Mutating a nanobody against an ABC transporter domain-containing protein

A loop phenylalanine was the most distinctive residue of this site, an aromatic ring among polar loop residues, acidic side chains and stretches of helix. The target was an ABC transporter domain-containing protein from Pseudomonadota, and the binder was a 114-residue nanobody. All structures and outcomes here were computed predictions, and no affinity was measured.

Target sequence: MHDLSFSYSGQPVLESVSFELKAGEFAVLLGPNGAGKTTLFSLITRLYDYRQGEIRVGGLDLHRHSVEAHARMGVVFQQPTLDMDLSVRQNLSYHGALHGMTPAEAKRRASQQLTRMEMQGSLNLRVRHLSGGQRRRVEIARGLLHEPRLLLLDEPTVGLDIASRRGLVEHVHRLCREQGVAVLWATHLIDEVYPEDRVIVLHRGQVCADGGIGDIMAQTSSDSIGDAFDRLTEGETR

Starting nanobody: QVQLVESGGGLVQAGGSLRLSCAASGSIRFAYQVGWYRQAPGKQRELVAAIIGGGGTFYADSVKGRFTLSRDNAKNTVYLQMNSLKPEDTAVYYCNVVIRGRYWGQGTQVTVSS

Predicted structure:
């Protein structure tokens, strides 16, 4: 059973890209800037349309069951999407309402998700007063509020200091393990990859490797995942 | 970067109608969320109506049956048809779009006289 099935070939950006994510799987979409990560993300979230290909979320085809499929995904965009002038509570309450929750249910789930992100004390704070890392944790809590099968994160650590970045990566890995949500984590940063992760290397719109770190290192005769990534992308990301 | 320009606000008597328009500088055909917020004097900004991915819509209880959100993807424009206006609807209305980020217009004033 797959919580994400992606198959697409659309010139000029992506060329015959196909992969699937199992329930509870943490997959890193690793690639240099310009590799096609944003296009792939935009197709899954329906920011772009497609004519040739099949995309399924939580077992539902995006063309045929767009509303229901969208309800099965949580999305964290590269740029912040929280309302900066509202409190954490208000941001989460509106998200709940957009997904058909009563105010009481949204409040209960918000408390649960914020606790999991170690943000339980922030409910009444305005978002503009949070650090970038805290905002990202609130965004993830929001994305999980409607209990999606799939969580999509598009370079979520951009602009964070090293400690905040490491903390965020750790929290999402824990969420994947504990809640069983499938995760697609798009990044160009090698240090965000954990030893147990599935890694999908994207370069020039094509999948150059897809597997565990050990397999990718063996395939490229490399001593580290960073070296393997450099070889697969010809060191394009500097 | 999406720029949003609202128009159609103004002064109207209670029971009247207004149609707000929001022109976007780029394609909003598949935006993750489009909608309208409002902020009355001394109050916090509140969500009025939104269309979310897949075409689902939301309306605040205070406006259900009176306001209709729509969009014209060919013109990259979002509309809010406001009927049976009440003095309580007096506020600055803000267009809002989520497309890889959250973007706001500058707002348009709606004043409903009793």
């Amino acid at each position: 059973m797959h919580d994400l099935s992606f198959s697409y070939s659309g010139q000029p950006v992506l060329e015959s890209v196909s992969f699937e994510l199992k329930a509870g799987e943490f997959a890193v979409l690793l690639g240099p800037n310009g590799a096609g990560k944003t296009t792939l993300f935009s197709l899954i979230t329906r920011l772009y349309d497609y004519r040739q290909g099949e995309i399924r979320v939580g077992g539902l085809d995006l063309h045929r069951h767009s509303v229901e499929a969208h309800a099965r995904m949580g999305v964290v965009f590269q740029q912040p999407t929280l309302d900066m002038d509202l409190s954490v509570r208000q941001n989460l309450s509106y998200h709940g309402a957009l997904h058909g929750m009563t105010p009481a249910e949204a409040k209960r789930r918000a408390s649960q998700q914020l606790t999991r992100m170690e943000m339980q004390g922030s409910l009444n704070l305005r978002v503009r007063h949070l650090s970038g890392g805290q905002r990202r944790r609130v965004e993830i809590a929001r994305g999980l509020l409607h209990e999606p099968r799939l969580l999509l994160l598009d370079e979520p650590t951009v602009g964070l200091d090293i400690a905040s970045r490491r903390g965020l990566v750790e929290h999402v890995h824990r969420l994947c393990r504990e809640q069983g949500v499938a995760v697609l984590w798009a990044t160009h940063l090698i240090d965000e990859v954990y030893p147990e992760d599935r890694v999908i290397v994207l370069h020039r719109g094509q999948v150059c490797a897809d597997g565990g770190i050990g397999d990718i290192m063996a395939q490229t005769s490399s001593d580290s995942i960073g070296d393997a990534f450099d070889r697969l992308t010809e060191g394009e990301t500097r | 970067q999406v720029q949003l320009v609202e128009s159609g606000g103004g002064l109207v008597q209670a029971g009247g109608s207004l149609r707000l328009s929001c022109a976007a500088s780029g394609s909003i055909r598949f935006a993750y969320q489009v909608g309208w917020y409002r902020q009355a004097p001394g109050k916090q900004r509140e969500l009025v109506a939104a269309i979310i991915g897949g075409g689902g819509t939301f309306y605040a209880d205070s406006v259900k049956g009176r306001f209709t959100l729509s969009r014209d993807n060919a013109k990259n424009t979002v509309y809010l048809q406001m009927n049976s206006l009440k003095p309580e609807d007096t506020a600055v209305y803000y267009c809002n779009v989520v497309i890889r980020g959250r973007y706001w217009g500058q707002g348009t004033q709606v004043t409903v006289s009793s």

Numbering runs sequentially along each chain rather than by an antibody scheme. Each candidate was made from the parent, meaning the best design so far, and compared with it.

At the start, the nanobody's CDR3 lay against target Phe77 and Thr81, its CDR1 reached target Arg46, Leu47 and Asp49, and its CDR2 met target Ala97 and Leu98. The framework also took part, notably through salt bridges from binder Arg45 to target Asp83 and Asp85.

Candidate 1 combined p.Gly53Ser, p.Gly56Ser, p.Arg100Ile and p.Tyr103Phe, and was expected to hurt binding. In CDR3, Arg100 had rested against target Thr38, Leu47 and Phe77 and hydrogen bonded to Ser42. The shorter, nonpolar isoleucine kept only Leu47. Binder Phe103 lacked the tyrosine hydroxyl and lost the hydrogen bond to target Gln79. In CDR2, Ser53 gained a hydrogen bond to target His70, while Ser56 only grazed the surface. The CDR3 losses probably outweighed that gain, though no mutation was isolated.

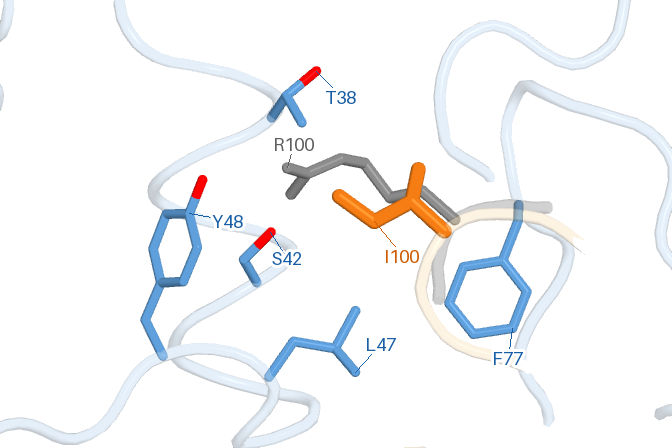
The p.Arg100Ile mutation, with the old side chain in gray, the new one in orange, and target Thr38, Ser42, Leu47, Tyr48 and Phe77 in blue. These views use one predicted model apiece and draw its polar contacts as dashes; the text follows the consensus of the predictions, so the two can differ.

Candidate 2, p.Arg102Thr in CDR3, was expected to hurt badly. Arginine had leaned on target Thr81 and hydrogen bonded to its backbone, despite lying near the positive target Arg142. Threonine removed that charge pairing and still touched Thr81, but the hydrogen bond disappeared, as did the one from binder Tyr103 to target Gln79. Arginine's reach and hydrogen bonding apparently mattered more than the repulsion.

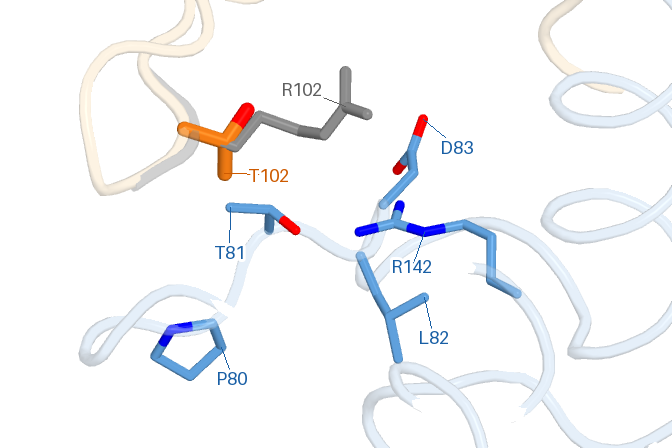
The p.Arg102Thr mutation beside target Pro80, Thr81, Leu82, Asp83 and Arg142.

Candidate 3 carried p.Phe30Leu, p.Ile52Thr, p.Gly54Pro and p.Gly56Glu, and was expected to make little difference. In CDR1, Leu30 kept phenylalanine's contacts with target Leu47 and Asp49 and traded Arg46 for Tyr48. In CDR2, the smaller Thr52 largely let go of target Leu98. Where the glycines had made only glancing contact, Pro54 settled against target Ser66, Val67 and His70, and Glu56 against Val67. Gains and losses may have cancelled, and the parent was kept.

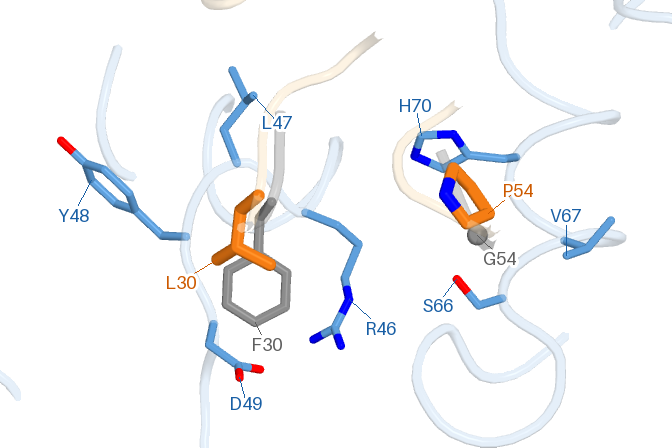
The p.Phe30Leu and p.Gly54Pro mutations with target Arg46 through Asp49, Ser66, Val67 and His70.

Candidate 4 brought together p.Phe30Gly, p.Tyr32Lys, p.Val98Leu and p.Arg102Pro, a set expected to hurt severely. No reliable binding pose emerged, so its contacts could not be read. In the parent, Phe30 had covered target Arg46, Leu47 and Asp49, Tyr32 had met target His70, Val75 and Phe77, and Val98 and Arg102 had shared target Thr81. Proline cannot supply arginine's hydrogen bond and may have distorted CDR3, but any of the mutations could have contributed.

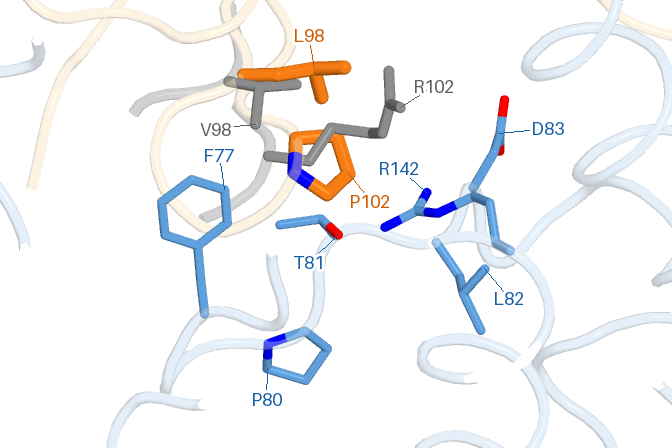
The p.Arg102Pro and p.Val98Leu mutations laid onto the parent's pose, near target Phe77, Thr81, Asp83 and Arg142.

Candidate 5 changed CDR3 by p.Val98His alone, which was expected to hurt a great deal. Histidine kept valine's contact with target Thr81 and added Phe77. However, binder Arg102 stopped packing against Thr81, and binder Tyr103 lost its bond to target Gln79. The larger, more polar ring seems to have displaced its neighbors, so that a local gain came at a cost to the loop.

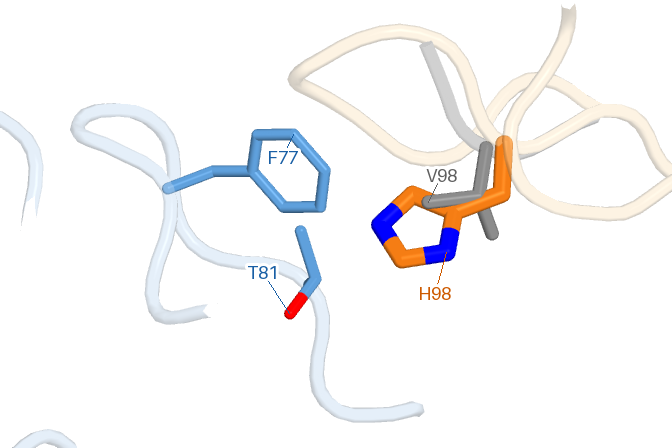
The p.Val98His mutation next to target Phe77 and Thr81.

With candidate 6, p.Gly101Ser in CDR3, predicted binding stayed about the same. Serine, like glycine, only brushed target Gln79, Pro80 and Thr81, and it was not carried forward. The bond from binder Tyr103 to target Gln79 vanished here too, which suggested that its loss alone did not explain the earlier setbacks.

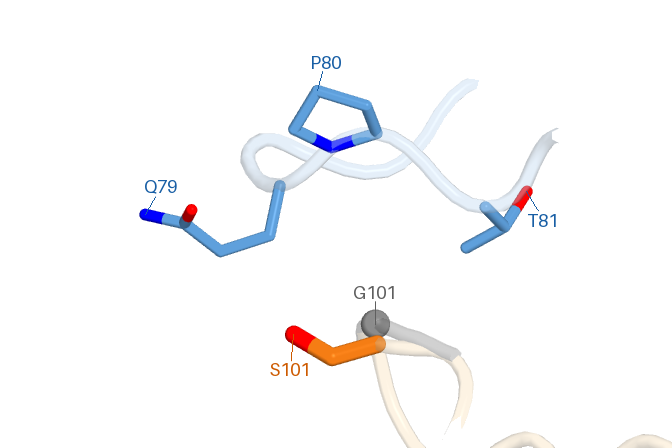
The p.Gly101Ser mutation alongside target Gln79, Pro80 and Thr81.

Candidate 7 introduced p.Phe58Val in CDR2 and was expected to hurt. Valine still touched target Ala97 and Leu98, as phenylalanine had, but the backbone hydrogen bond from the binder's framework Leu47 to target Tyr94 was lost. A broad ring may have seated the nanobody on this helix better than a small branched side chain could.

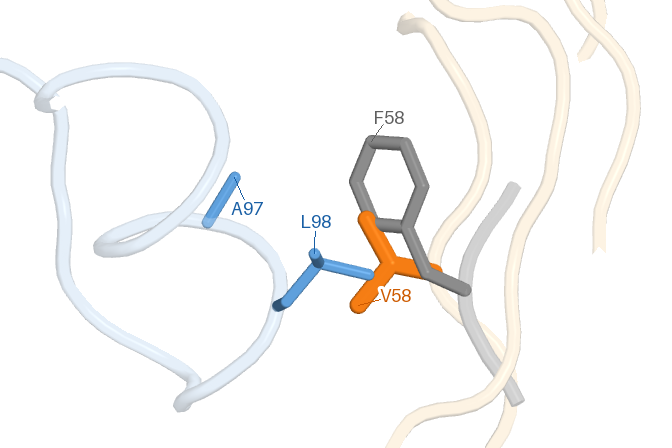
The p.Phe58Val mutation with target Ala97 and Leu98.

Candidate 8, p.Phe58Tyr, was expected neither to help nor to hurt. Tyrosine made the same contacts with target Ala97 and Leu98, and its hydroxyl brought no evident benefit. Taken with the valine result, this pointed to the aromatic ring as the useful feature. The parent retained phenylalanine.

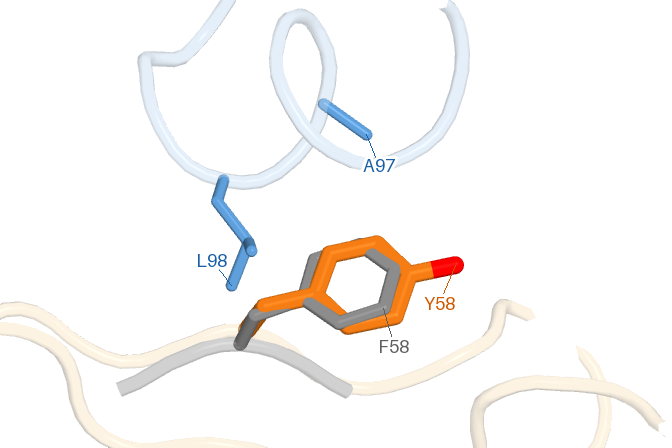
The p.Phe58Tyr mutation with target Ala97 and Leu98.

In candidate 9, p.Arg29His, p.Gly54Phe, p.Arg102Phe and p.Tyr103Asn together were expected to hurt heavily. Binder His29 lost the CDR1 salt bridge to target Asp49, and Asn103 found no stable partner. Binder Phe54 spread over target Arg46, Ser66, Val67 and His70, while Phe102 touched target Thr81 and Asp83 and exchanged arginine's hydrogen bond for a backbone bond to target Pro80. Elsewhere, binder Val98, Arg100 and Trp104 came away from target Thr81, Phe77 and Asp83, respectively. The new aromatic contacts apparently could not offset such widespread loosening.

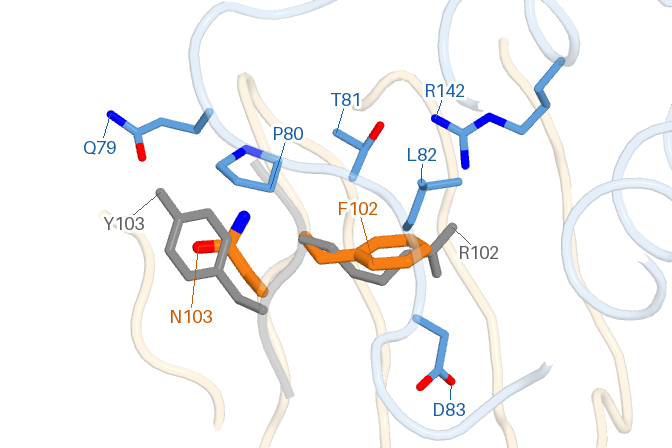
The p.Arg102Phe and p.Tyr103Asn mutations near target Gln79 through Asp83 and Arg142.

Candidate 10 contained p.Tyr32Leu, p.Gly54Asp, p.Ile99Leu and p.Arg100Ile, and was also expected to hurt greatly. Leu32 in CDR1 only skimmed target His70 and Phe77, where tyrosine had made firm contact. Binder Ile100 held target Thr38 and Phe77 but lost Leu47 and the Ser42 bond, and binder Tyr103 again released target Gln79. Binder Asp54 and Leu99 gained contact with target Val67 and Leu47, respectively. Shortening both side chains that had met Phe77 was a plausible, though unisolated, cause.

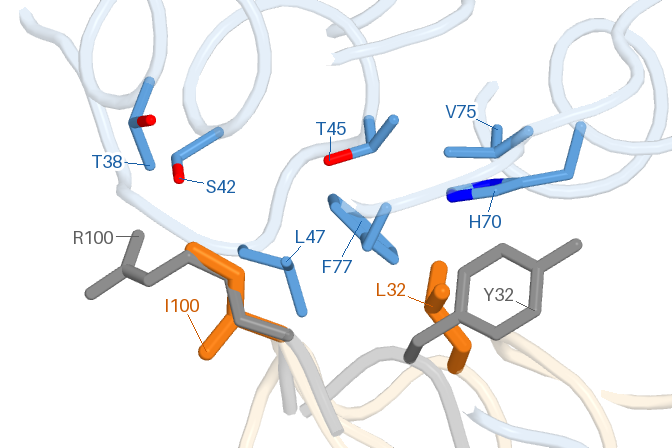
The p.Arg100Ile and p.Tyr32Leu mutations among target Thr38, Ser42, Leu47, His70, Val75 and Phe77.

Candidate 11, p.Arg102Tyr, was expected to hurt. The ring lay along target Thr81, Leu82 and Asp83, and binder Val98 picked up target Phe77, but the hydrogen bonds to the target's Thr81 backbone and to Gln79 were gone. Broader packing may explain why tyrosine cost less than threonine, although neither replaced arginine's polar contact.

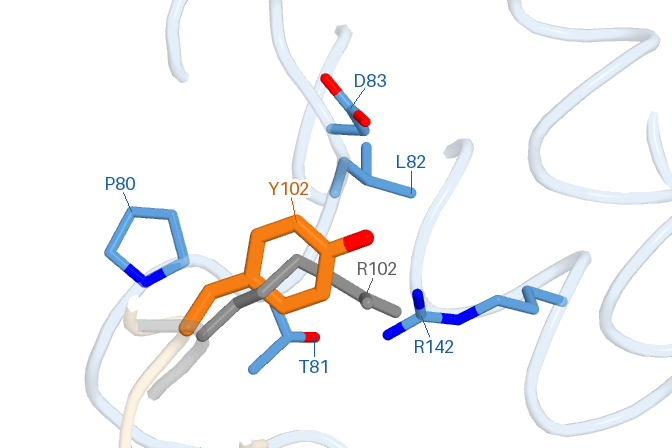
The p.Arg102Tyr mutation beside target Pro80, Thr81, Leu82, Asp83 and Arg142.

Candidate 12 introduced p.Gly53Leu in CDR2 and was expected to help. Glycine had scarcely reached target His70, whereas leucine rested against it. A hydrogen bond also formed between the backbones of binder Gly56 and target Leu98. Adding a side chain probably filled spare room and settled CDR2 against the helices. This design became the parent.

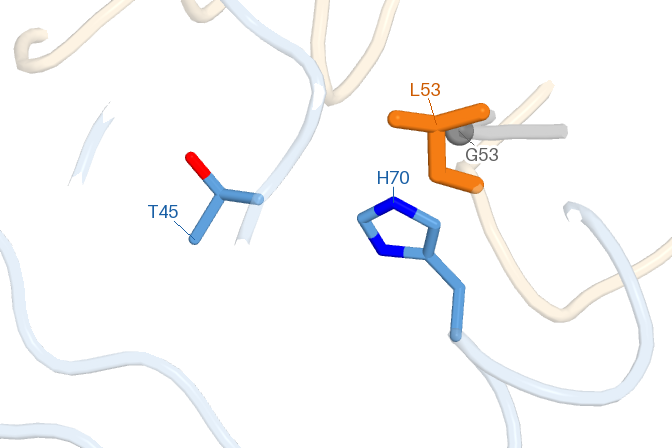
The p.Gly53Leu mutation near target Thr45 and His70.

Candidate 13 applied p.Ile52Leu, p.Leu53Gly, p.Gly56Ser and p.Arg100Gly to that parent, and was expected to hurt. Binder Leu52 preserved isoleucine's contacts with target Leu98 and His99, but Gly53 gave up packing on target His70, and Ser56 lacked the backbone bond to Leu98. Removing the Arg100 side chain cost packing on target Thr38, Leu47 and Phe77, plus this parent's hydrogen bonds to Ser42 and Tyr48. Binder Tyr32 and Val98 gained contact with target His70 and Phe77, respectively, but this seemingly did not compensate.

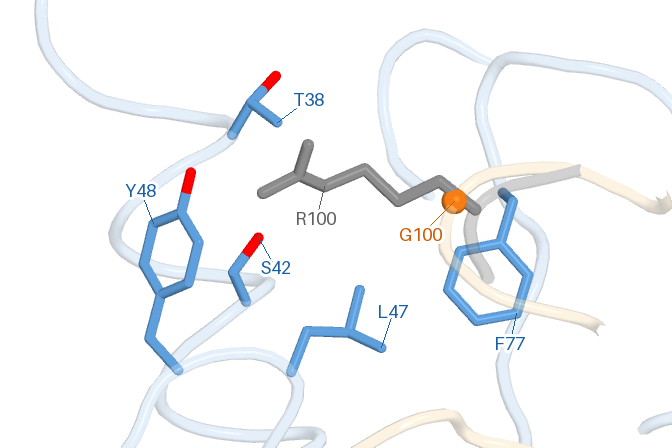
The p.Arg100Gly mutation with target Thr38, Ser42, Leu47, Tyr48 and Phe77.

Candidate 14 combined p.Phe30Gly, p.Leu53Ser, p.Gly54Ser and p.Ile99Thr, a set expected to help, and it became the parent. In CDR2, Ser53 maintained contact with target His70, and Ser54 fitted against His70 and Ala71, which glycine had only brushed. In CDR3, Thr99 sat more closely on target Leu47 than isoleucine had. Binder Phe58 also reached target Tyr94.

There were losses as well. Gly30 surrendered most of the ring's contact, binder Tyr32 left target Phe77, and target Leu98 lost both its packing with binder Leu47 and its bond to binder Gly56. Small side chains may have allowed a snugger overall fit, but the contacts did not fully explain the improvement, and no single mutation could be credited.

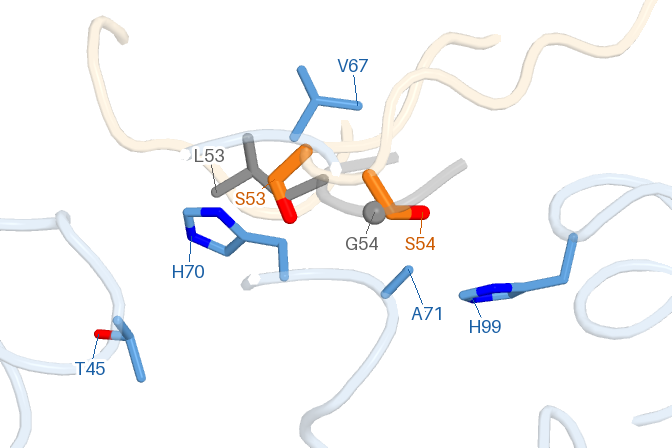
The p.Gly54Ser and p.Leu53Ser mutations near target Thr45, Val67, His70, Ala71 and His99.

Candidate 15, p.Gly101Gln in CDR3, left expected binding essentially unchanged. Glutamine lay against target Gln79, which glycine had hardly touched, while binder Arg102 lost its packing on target Thr81. Binder Arg29 lost its salt bridge to target Asp49 but also escaped the like charge of target Arg46. These shifts may have balanced, and the mutation was not kept.

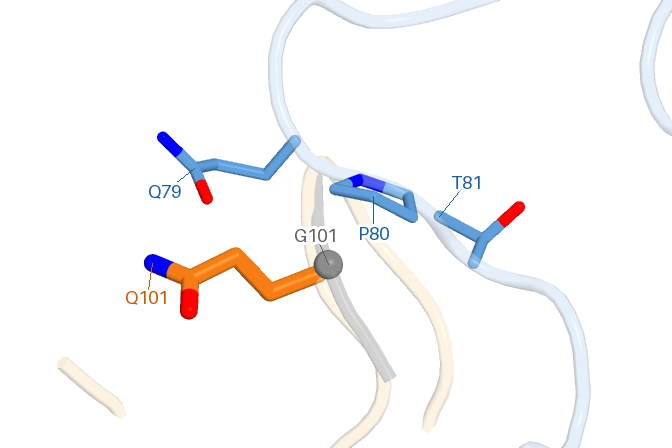
The p.Gly101Gln mutation alongside target Gln79, Pro80 and Thr81.

The best design overall was candidate 14: QVQLVESGGGLVQAGGSLRLSCAASGSIRGAYQVGWYRQAPGKQRELVAAIISSGGTFYADSVKGRFTLSRDNAKNTVYLQMNSLKPEDTAVYYCNVVTRGRYWGQGTQVTVSS

It differed from the start by p.Phe30Gly, p.Gly53Ser, p.Gly54Ser and p.Ile99Thr. Its predicted binding was far better than the starting nanobody's, and its interface was modelled with confidence.

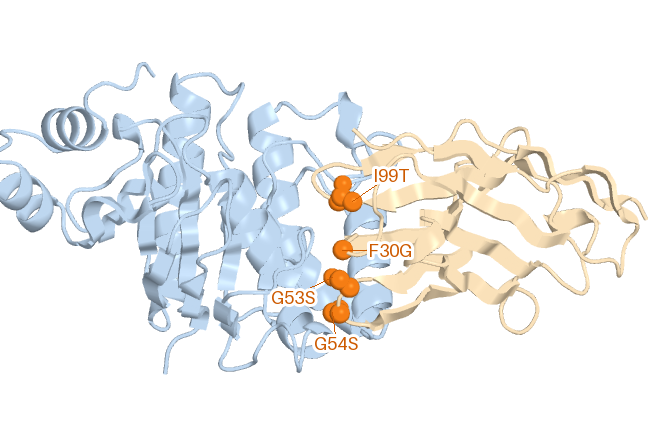
The whole final complex, with the target in pale blue, the binder in pale orange and the side chains that differ from the start as orange spheres.

For this target, the predictions favored long, hydrogen-bonding side chains in CDR3: Arg102 at the backbone of target Thr81, and Arg100 across target Thr38, Leu47 and Phe77 with a bond to Ser42. The evidence for Arg102 was direct, whereas Arg100 was only replaced alongside other mutations. They also favored a compact valine at binder position 98, an aromatic ring at 58, and side chains at 53 and probably 54 facing target His70, where serines sufficed. Binder position 101 was tolerant, and the ring at 30 was dispensable in the final combination.

The modelled interface also rested on the binder's hydrophobic Ile52 against target Leu98 and His99, and on framework residues that were never varied: Gln44 at target Gln90, Arg45 at target Asp83 and Asp85, Leu47 at target Tyr94, and Trp104 at target Asp83. The predictions argued against replacing either CDR3 arginine, putting histidine at 98, shrinking 58 to valine, or gaining new contacts at the expense of CDR3's fit around target Thr81.